# Supplementary Note: Antibody Fv Substitutions Against an XRE-Family HTH Regulator

The target is a transcriptional regulator with an XRE-family HTH domain, from Streptosporangiaceae; such domains typically bind DNA.

Target sequence: MTTRQVVAPGRLNQNPKAVRRQRLIAGLSQKALAEKAGVSANHMCNIERGHRSASVEMLHRIATALECDIEGLLAE

Starting antibody Fv, VH and VL: VH: QVQLQESGPELVKPGASVKISCKASGYTSTNASNSWVKQSNGKSLEWIGIIFTERGKTNYNQKFKGKATLTVDQASSTAYMQLNSLTSEDSAVYYCVRREIISDPKFYWGQGTTLTVSS VL: DIVLTQSPSSIYASLGERVTLTCKASQDIFGLLNWFQQKPGKSPKTLIYRADILKDGVPSRFSGGGSGQDYSLTISSLEFEDIGIYYCLQYFKRPYTFGGGTRLEIK

The two are predicted to dock like this:
Amino acid sequence: MTTRQVVAPGRLNQNPKAVRRQRLIAGLSQKALAEKAGVSANHMCNIERGHRSASVEMLHRIATALECDIEGLLAE
Amino acid sequence: QVQLQESGPELVKPGASVKISCKASGYTSTNASNSWVKQSNGKSLEWIGIIFTERGKTNYNQKFKGKATLTVDQASSTAYMQLNSLTSEDSAVYYCVRREIISDPKFYWGQGTTLTVSS
Amino acid sequence: DIVLTQSPSSIYASLGERVTLTCKASQDIFGLLNWFQQKPGKSPKTLIYRADILKDGVPSRFSGGGSGQDYSLTISSLEFEDIGIYYCLQYFKRPYTFGGGTRLEIK
């Protein structure tokens, strides 16, 4: 895609790449992380792809399941 | 509901070590965190550190690195804190605090363990 | 470290009075703040989590609010059982930190 269409950056609460990285460090599949955090597997996939923003509450559950700080999962 | 039972009061001499336990009962999971909190003079509250029960990963308040060591026995749902090289400054009430991951952020508090360090 | 400054340090109030406690953080903590009550000789009890969510079983006269750096706990109509010390806790960034507490007593 070569279009110059502006996407509204920063509307995501999470940094999708950081969420994925921390999940891989923890050795968890998206499904396993979703189960641990009490979210749907589809929702977890969309959070990691940047197609859906995770609420602060949801990110806190994800961070706890990953045994990391929520600060490391937040968008900059 | 989760209930936390800490070990009983300790009276120890300076230079000794002590190990405080915190047994979780009721509906518990392997997917939780245990923190420890020091309360001095019935007022000041300080977070000592956290241990995650599934993988045993720890994070310490810098002030307590070298003083406290956190461990967990997942099979018995018991968290431990060892305090080393005790001085009178370590005399306090110590609370274990548990949070189940899905119950964000419900903190369950133990009853407290009173530690008295006296010569 | 994130410093939490609670004010006032003490409140003396009458039964039925509206009471408000404040907790100011040294930086944005994104609402990751709990309030808890401690009575003498007892373990703390959580009242409010995530700044404004009342824990199940806590009387509806308690409410929390705020965002960013500025948070508050309100008791709409003070009762005798509300005597104790109230603390805020931030869990946004390690080390987790507590406010110094607000002592609540009845005239």
């Amino acid at each position: 895609m070569t279009t110059r269409q502006v996407v509204a950056p920063g509307r995501l609460n999470q940094n999708p790449k950081a969420v994925r990285r921390q999940r891989l460090i923890a050795g968890l599949s998206q499904k396993a992380l979703a189960e641990k955090a009490g979210v749907s597997a589809n929702h977890m996939c969309n959070i990691e792809r940047g197609h859906r923003s995770a609420s602060v509450e949801m990110l806190h559950r994800i961070a706890t399941a990953l045994e990391c700080d929520i600060e490391g999962l937040l968008a900059e | 509901q989760v209930q936390l039972q800490e070990s009983g009061p300790e009276l120890v001499k300076p230079g000794a070590s002590v190990k405080i336990s915190c047994k979780a009962s009721g509906y518990t999971s392997t997917n939780a965190s245990n923190s420890w909190v020091k309360q001095s003079n019935g007022k000041s509250l300080e977070w000592i550190g956290i241990i995650f029960t599934e993988r045993g990963k720890t994070n310490y308040n810098q002030k307590f690195k070298g003083k406290a060591t956190l461990t967990v026995d997942q099979a018995s749902s018991t968290a431990y804190m060892q305090l080393n090289s005790l001085t009178s400054e370590d005399s306090a009430v110590y609370y274990c605090v548990r949070r189940e991951i899905i119950s964000d952020p419900k903190f369950y508090w133990g009853q407290g363990t009173t530690l008295t360090v006296s010569s | 470290d994130i410093v939490l400054t609670q004010s006032p340090s003490s409140i003396y109030a009458s039964l039925g009075e509206r009471v408000t406690l404040t907790c100011k953080a040294s930086q944005d903590i994104f609402g990751l703040l709990n309030w808890f009550q401690q009575k003498p000789g007892k373990s703390p009890k959580t009242l409010i989590y995530r700044a404004d969510i009342l824990k199940d079983g806590v009387p509806s006269r308690f409410s929390g609010g705020g965002s960013g750096q500025d948070y508050s706990l309100t008791i709409s109509s003070l009762e005798f059982e509300d005597i104790g010390i109230y603390y805020c806790l931030q869990y946004f960034k390690r080390p987790y930190t507590f406010g110094g507490g607000t002592r609540l007593e009845i005239k």

Residues are numbered sequentially along each chain. H: and L: mark the binder's heavy and light chains; target residues are labelled as such. Both the structures and the effects on binding described here are computed, plausible estimates from structure prediction rather than laboratory measurements.

The modelled site combines helical residues (Ile25 to Ala37 in part, Val56 to Leu66, Ile70, Glu71) with a loop at Glu67 to Asp69 and Leu74. It is rich in acid: Glu57, Glu67, Asp69 and Glu71 all lie within it, beside basic Lys36 and Arg61 and small hydrophobic patches. In the starting design, H:Phe52, H:Arg55 and H:Lys57 gather around target Glu67, H:Arg99 and H:Ile101 meet the His60 to Thr64 helix, and the light chain covers Val56, Glu57, His60 and the Asp69 to Leu74 stretch.

## 1. L:p.Lys93Glu

The substitution L:p.Lys93Glu, in CDR-L3, is predicted to be harmful, and the incumbent stays. L:Lys93 lies against target Glu71. With glutamate the model finds no reliable placement, so no new contacts can be read. Placing a negative charge near an acidic residue probably causes repulsion.

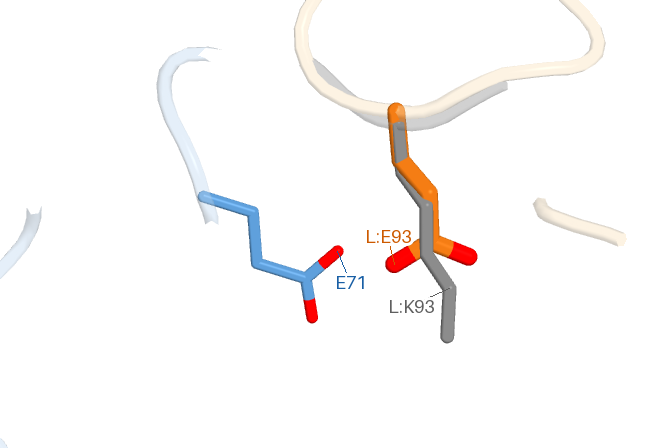
L:p.Lys93Glu beside target Glu71, with the old side chain gray, the new one orange, the target blue, and the mutant laid onto the earlier pose. Only one of the repeated predictions is pictured each time, with dashes for its possible hydrogen bonds; the description keeps to bonds found in a majority of the models.

## 2. H:p.Asn31Ala/H:p.Ile101Thr

The mutant H:p.Asn31Ala/H:p.Ile101Thr, altering CDR-H1 and CDR-H3, scores below the incumbent and is set aside. H:Asn31 hydrogen-bonds to the backbone of target Lys36, while H:Ile101 sits against target Arg61 and Thr64. The double mutant has no dependable pose. Alanine cannot supply the side-chain hydrogen bond and threonine is less hydrophobic than isoleucine, but the two effects cannot be separated here.

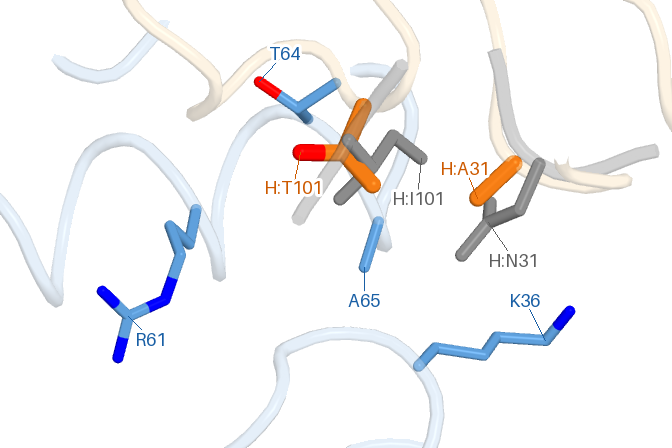
H:p.Asn31Ala/H:p.Ile101Thr near target Lys36, Arg61, Thr64 and Ala65, with the mutant laid onto the earlier pose.

## 3. H:p.Ile101Phe

H:p.Ile101Phe, in CDR-H3, is another substitution predicted to be harmful; the incumbent is unchanged. Isoleucine contacts target Arg61 and Thr64, whereas the phenylalanine mutant yields no trustworthy interface. Both side chains are hydrophobic, so the larger size of phenylalanine is a possible cause.

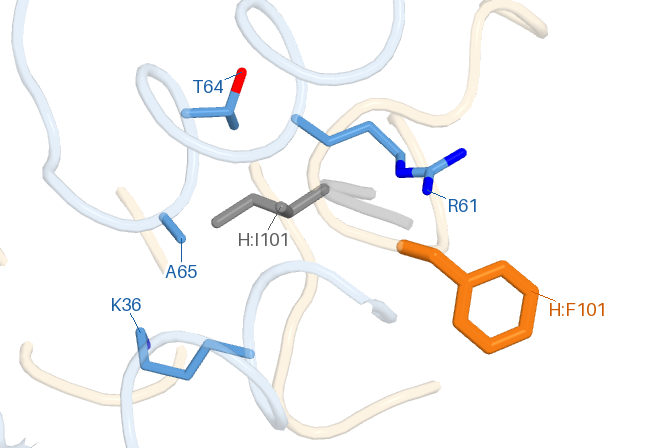
H:p.Ile101Phe near target Lys36, Arg61, Thr64 and Ala65.

## 4. L:p.Arg94Thr

L:p.Arg94Thr, in CDR-L3, is predicted to be helpful, and it becomes the incumbent. L:Arg94 forms a salt bridge with target Asp69; threonine makes only marginal contact with Asp69 and Glu71. Elsewhere, the backbones of H:Glu54 and H:Lys57 gain hydrogen bonds to target Glu67, and L:Phe30 reaches Val56, while L:Leu32 loses Ile70 and L:Phe92 loses Glu71. Giving up a salt bridge would not suggest a gain, and these mixed shifts do not fully explain it.

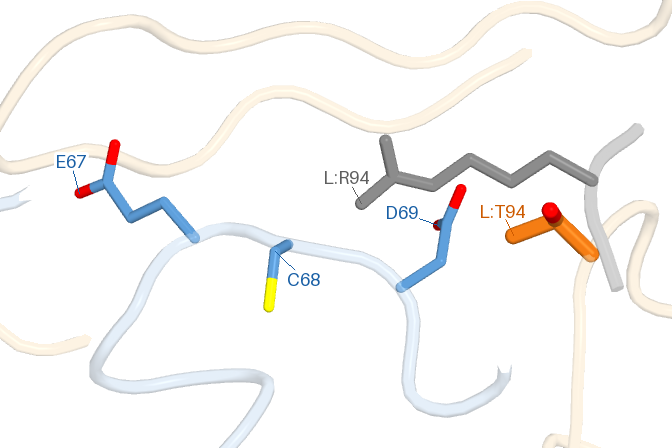
L:p.Arg94Thr near target Glu67, Cys68 and Asp69.

## 5. L:p.Lys93Arg

With L:p.Lys93Arg, in CDR-L3, the mutant scores level with the incumbent, which is kept. L:Lys93 now both touches target Glu71 and forms a salt bridge with it. Arginine retains the contact but not the modelled salt bridge, and the backbone hydrogen bond from H:Lys57 to target Glu67 also disappears. The positive charge is conserved, which may be why little changes.

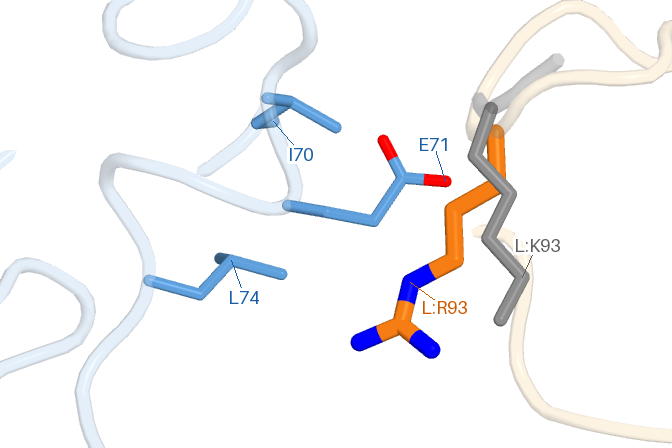
L:p.Lys93Arg near target Ile70, Glu71 and Leu74.

## 6. H:p.Phe52Asn

H:p.Phe52Asn, in CDR-H2, is predicted to be strongly harmful, leaving the incumbent in place. H:Phe52 covers target Thr64 and Glu67. The asparagine mutant has no reliable pose. A small polar side chain likely cannot replace the broad aromatic surface at this position.

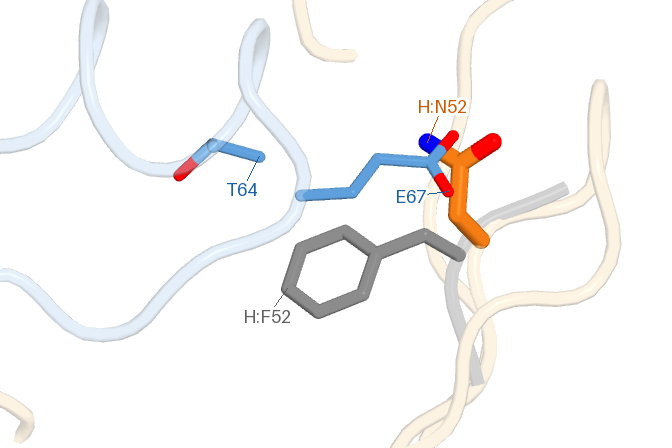
H:p.Phe52Asn near target Thr64 and Glu67, with the mutant laid onto the earlier pose.

## 7. L:p.Tyr91Ser

The CDR-L3 substitution L:p.Tyr91Ser scores below the incumbent and is not carried forward. L:Tyr91 stacks its bulk against target His60 and adds a backbone hydrogen bond to it; serine loses both and only grazes Ile70. H:Arg99 and H:Ile101 pick up contacts with His60 and Arg61, but H:Asn31 loses its hydrogen bond to the Lys36 backbone. The missing aromatic surface is the likeliest reason for the decline.

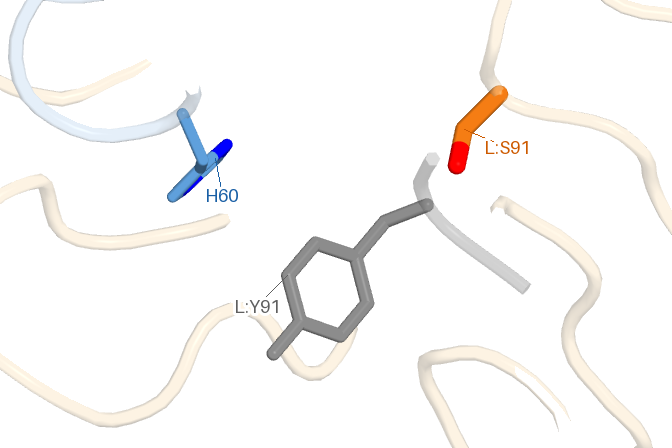
L:p.Tyr91Ser near target His60.

## 8. H:p.Asn31Val/L:p.Lys93Arg

The mutant H:p.Asn31Val/L:p.Lys93Arg, altering CDR-H1 and CDR-L3, is predicted to be helpful and becomes the incumbent. H:Asn31 contacts target Lys36 and hydrogen-bonds to its backbone; valine gives up that bond but rests against both Lys36 and Ala65. L:Arg93 keeps a salt bridge with Glu71. Because L:p.Lys93Arg alone made little difference on the same background, the gain probably depends on valine, alone or in combination. Its hydrophobic side chain suits Ala65.

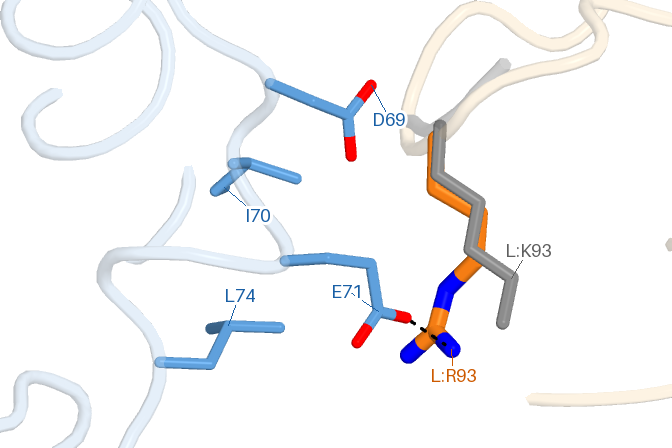
L:p.Lys93Arg, from the double mutant, near target Asp69, Ile70, Glu71 and Leu74.

## 9. H:p.Arg55Ser

H:p.Arg55Ser, in CDR-H2, is predicted to be harmful, so the incumbent remains. H:Arg55 spans target Ala26 and Glu67, and its side chain hydrogen-bonds to the backbone of Leu66. Serine keeps the backbone hydrogen bond to Glu67 and adds one from its side chain, yet loses the rest. Its shorter side chain probably cannot cover the same surface.

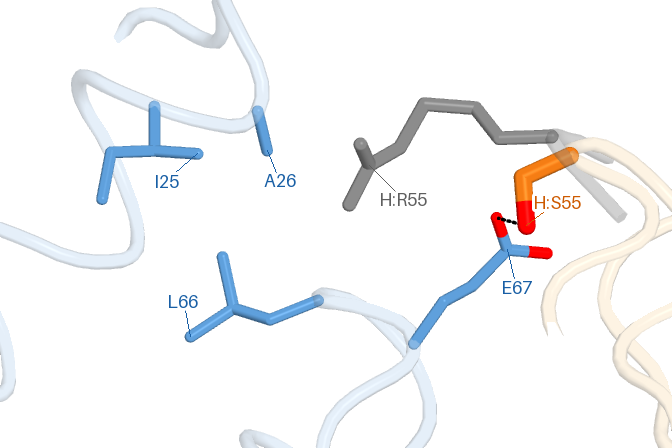
H:p.Arg55Ser near target Ile25, Ala26, Leu66 and Glu67.

## 10. L:p.Phe30Leu

L:p.Phe30Leu, in CDR-L1, yields a mutant that scores below the incumbent, which is retained. Phenylalanine sits against target Val56; leucine does too, and also reaches Leu74. Meanwhile L:Tyr91 loses its backbone hydrogen bond to His60, and H:Lys57 loses its own to Glu67. The loss of aromatic character may matter, but the local contacts alone do not explain the result.

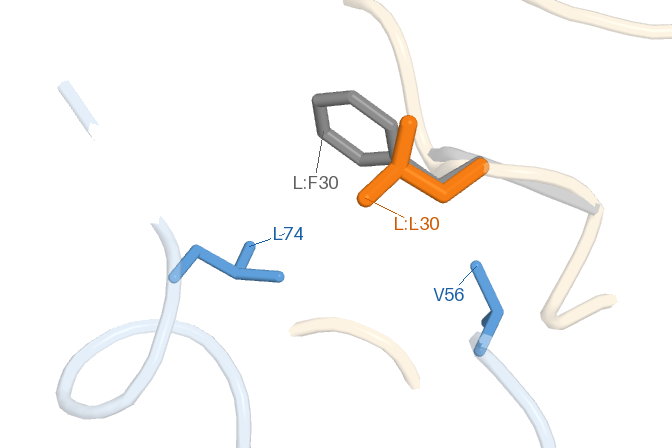
L:p.Phe30Leu near target Val56 and Leu74, with the old binder laid onto the new pose.

## 11. H:p.Arg55Ala

Position 55 of CDR-H2 changes again in H:p.Arg55Ala, which is predicted to be harmful; the incumbent stands. Alanine preserves only the backbone hydrogen bond to target Glu67. The contact with Ala26 and the side-chain hydrogen bond to the Leu66 backbone vanish, as they do with serine. Both results are consistent with a need for arginine's long side chain.

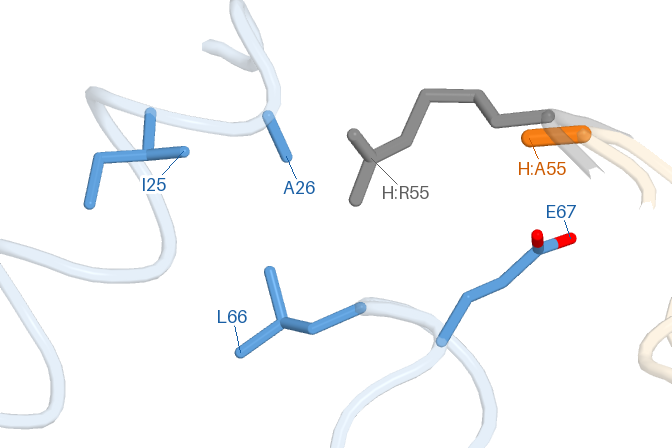
H:p.Arg55Ala near target Ile25, Ala26, Leu66 and Glu67.

## 12. H:p.Ile102Val

H:p.Ile102Val, in CDR-H3, is predicted to be harmless, with no clear change, and the incumbent is kept. Neither isoleucine nor valine makes a lasting contact with the target, though neighbouring H:Ile101 loses its contact with target Ala65. The two side chains are similarly hydrophobic and differ little in size, which fits the neutral outcome.

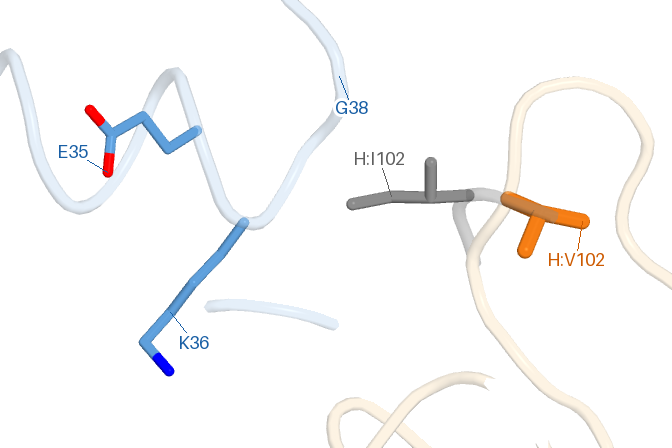
H:p.Ile102Val, with target Glu35, Lys36 and Gly38 drawn.

## 13. L:p.Arg93His

The mutant L:p.Arg93His, in CDR-L3, scores below the incumbent and goes no further. L:Arg93 forms a salt bridge with target Glu71; histidine merely lies against that residue. The salt bridge is lost, but whether that accounts for the decline is uncertain.

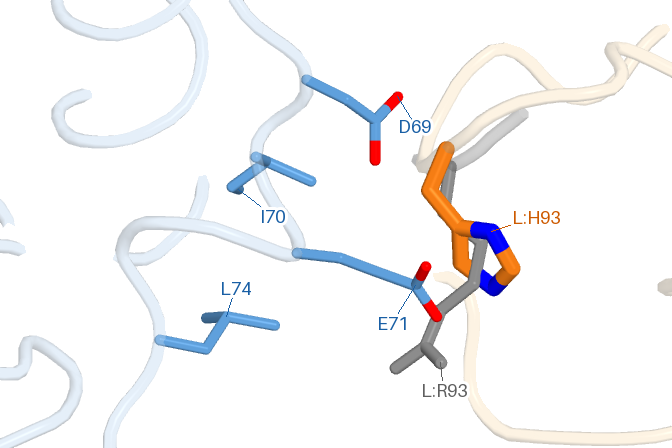
L:p.Arg93His near target Asp69, Ile70, Glu71 and Leu74.

## 14. L:p.Tyr96Arg

L:p.Tyr96Arg, in CDR-L3, is predicted to be strongly harmful, and the incumbent holds. L:Tyr96 has only slight contact with target His60, so the size of the effect is not explained by lost contacts. The arginine mutant has no dependable pose. Swapping an aromatic side chain for a charged one may be poorly tolerated here.

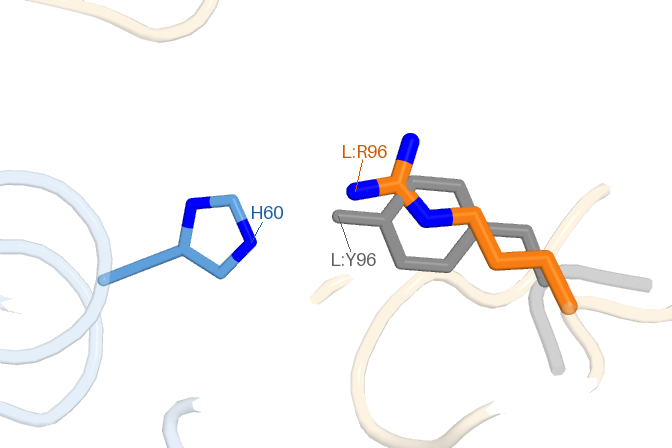
L:p.Tyr96Arg near target His60.

## 15. H:p.Phe52Tyr

H:p.Phe52Tyr, in CDR-H2, is predicted to be helpful and becomes the incumbent. Both phenylalanine and tyrosine lie against target Thr64 and Glu67, so the listed contacts do not account for the gain. Tyrosine preserves the aromatic surface and adds a polar hydroxyl, which may suit this mixed surface.

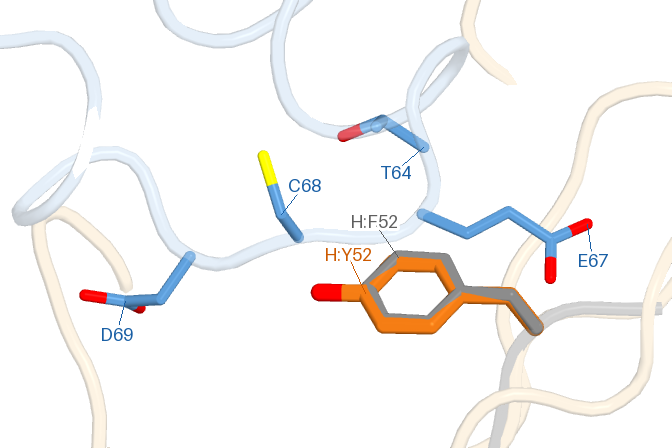
H:p.Phe52Tyr near target Thr64, Glu67, Cys68 and Asp69.

## 16. L:p.Arg93Tyr

Returning to CDR-L3, L:p.Arg93Tyr scores about level with the incumbent, which is kept. Tyrosine trades the salt bridge with target Glu71 for contact with Ile70, and the backbone of L:Phe92 gains a hydrogen bond to His60. The new hydrophobic contact may offset the lost charge pairing, suggesting that a salt bridge is not essential at position 93.

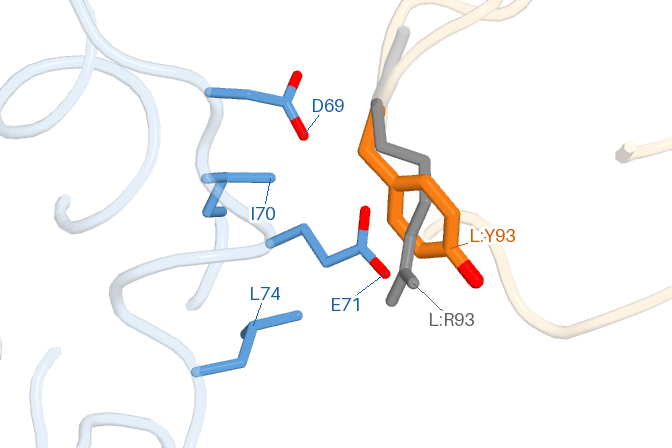
L:p.Arg93Tyr near target Asp69, Ile70, Glu71 and Leu74.

## 17. H:p.Arg99Tyr

H:p.Arg99Tyr, in CDR-H3, is predicted to be helpful and is the new incumbent. H:Arg99 hydrogen-bonds to target His60 and Thr64. Tyrosine keeps the bond to His60 and lies against both residues, while H:Tyr52 gains a side-chain hydrogen bond to the backbone of Cys68. The aromatic surface beside His60 is a plausible source of the gain.

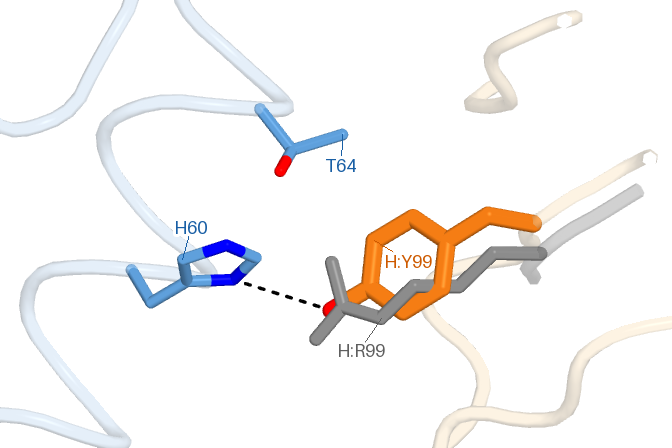
H:p.Arg99Tyr near target His60 and Thr64.

## The final design

The last incumbent is the best design overall and is predicted to be far better than the start. It carries H:p.Asn31Val/H:p.Phe52Tyr/H:p.Arg99Tyr/L:p.Lys93Arg/L:p.Arg94Thr.

Final sequence: VH: QVQLQESGPELVKPGASVKISCKASGYTSTVASNSWVKQSNGKSLEWIGIIYTERGKTNYNQKFKGKATLTVDQASSTAYMQLNSLTSEDSAVYYCVRYEIISDPKFYWGQGTTLTVSS VL: DIVLTQSPSSIYASLGERVTLTCKASQDIFGLLNWFQQKPGKSPKTLIYRADILKDGVPSRFSGGGSGQDYSLTISSLEFEDIGIYYCLQYFRTPYTFGGGTRLEIK

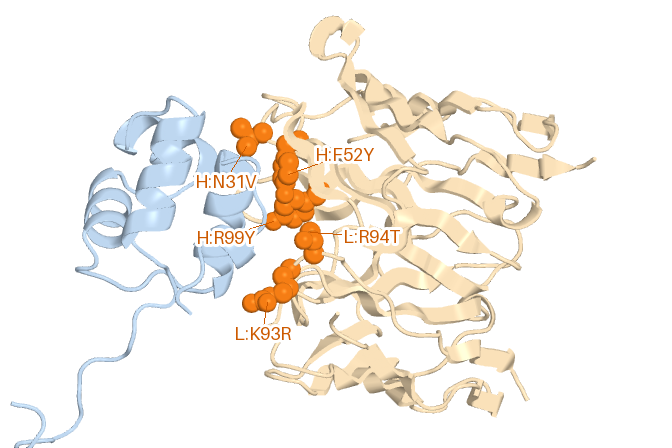
The whole final complex, with the target pale blue, the binder pale orange, and the side chains that differ from the start shown as orange spheres.

## What this target wants from a binder

The predictions favor aromatic side chains along the helix from target His60 to Thr64 and the loop that follows. H:52 needs a ring, with tyrosine preferred over phenylalanine and asparagine strongly disfavored. Tyrosine is also favored over arginine at H:99, and over serine at L:91, where it covers His60.

H:55 calls for arginine, since both shorter replacements lose the reach to Ala26 and the Leu66 backbone. H:101 appears to suit isoleucine: phenylalanine scores worse, while the threonine result is clouded by a second substitution. Valine at H:31 looks favorable beside Lys36 and Ala65, though it was tested only together with L:p.Lys93Arg. H:102 tolerates a modest trim to valine.

On the light chain, phenylalanine is preferred over leucine at L:30 and tyrosine over arginine at L:96, for reasons the contacts leave open. L:93 accepts lysine, arginine or tyrosine, but not glutamate or histidine. L:Arg50, never varied, pairs with target Glu57 and is reasonable to keep.

The acidic surface makes added negative charge risky, as L:93 suggests. Yet a salt bridge is no guarantee of a better design: threonine is favored over arginine at L:94 despite losing one with Asp69. The predictions therefore favor well-placed aromatic and hydrophobic surface, with positive charge kept where it has a clear partner.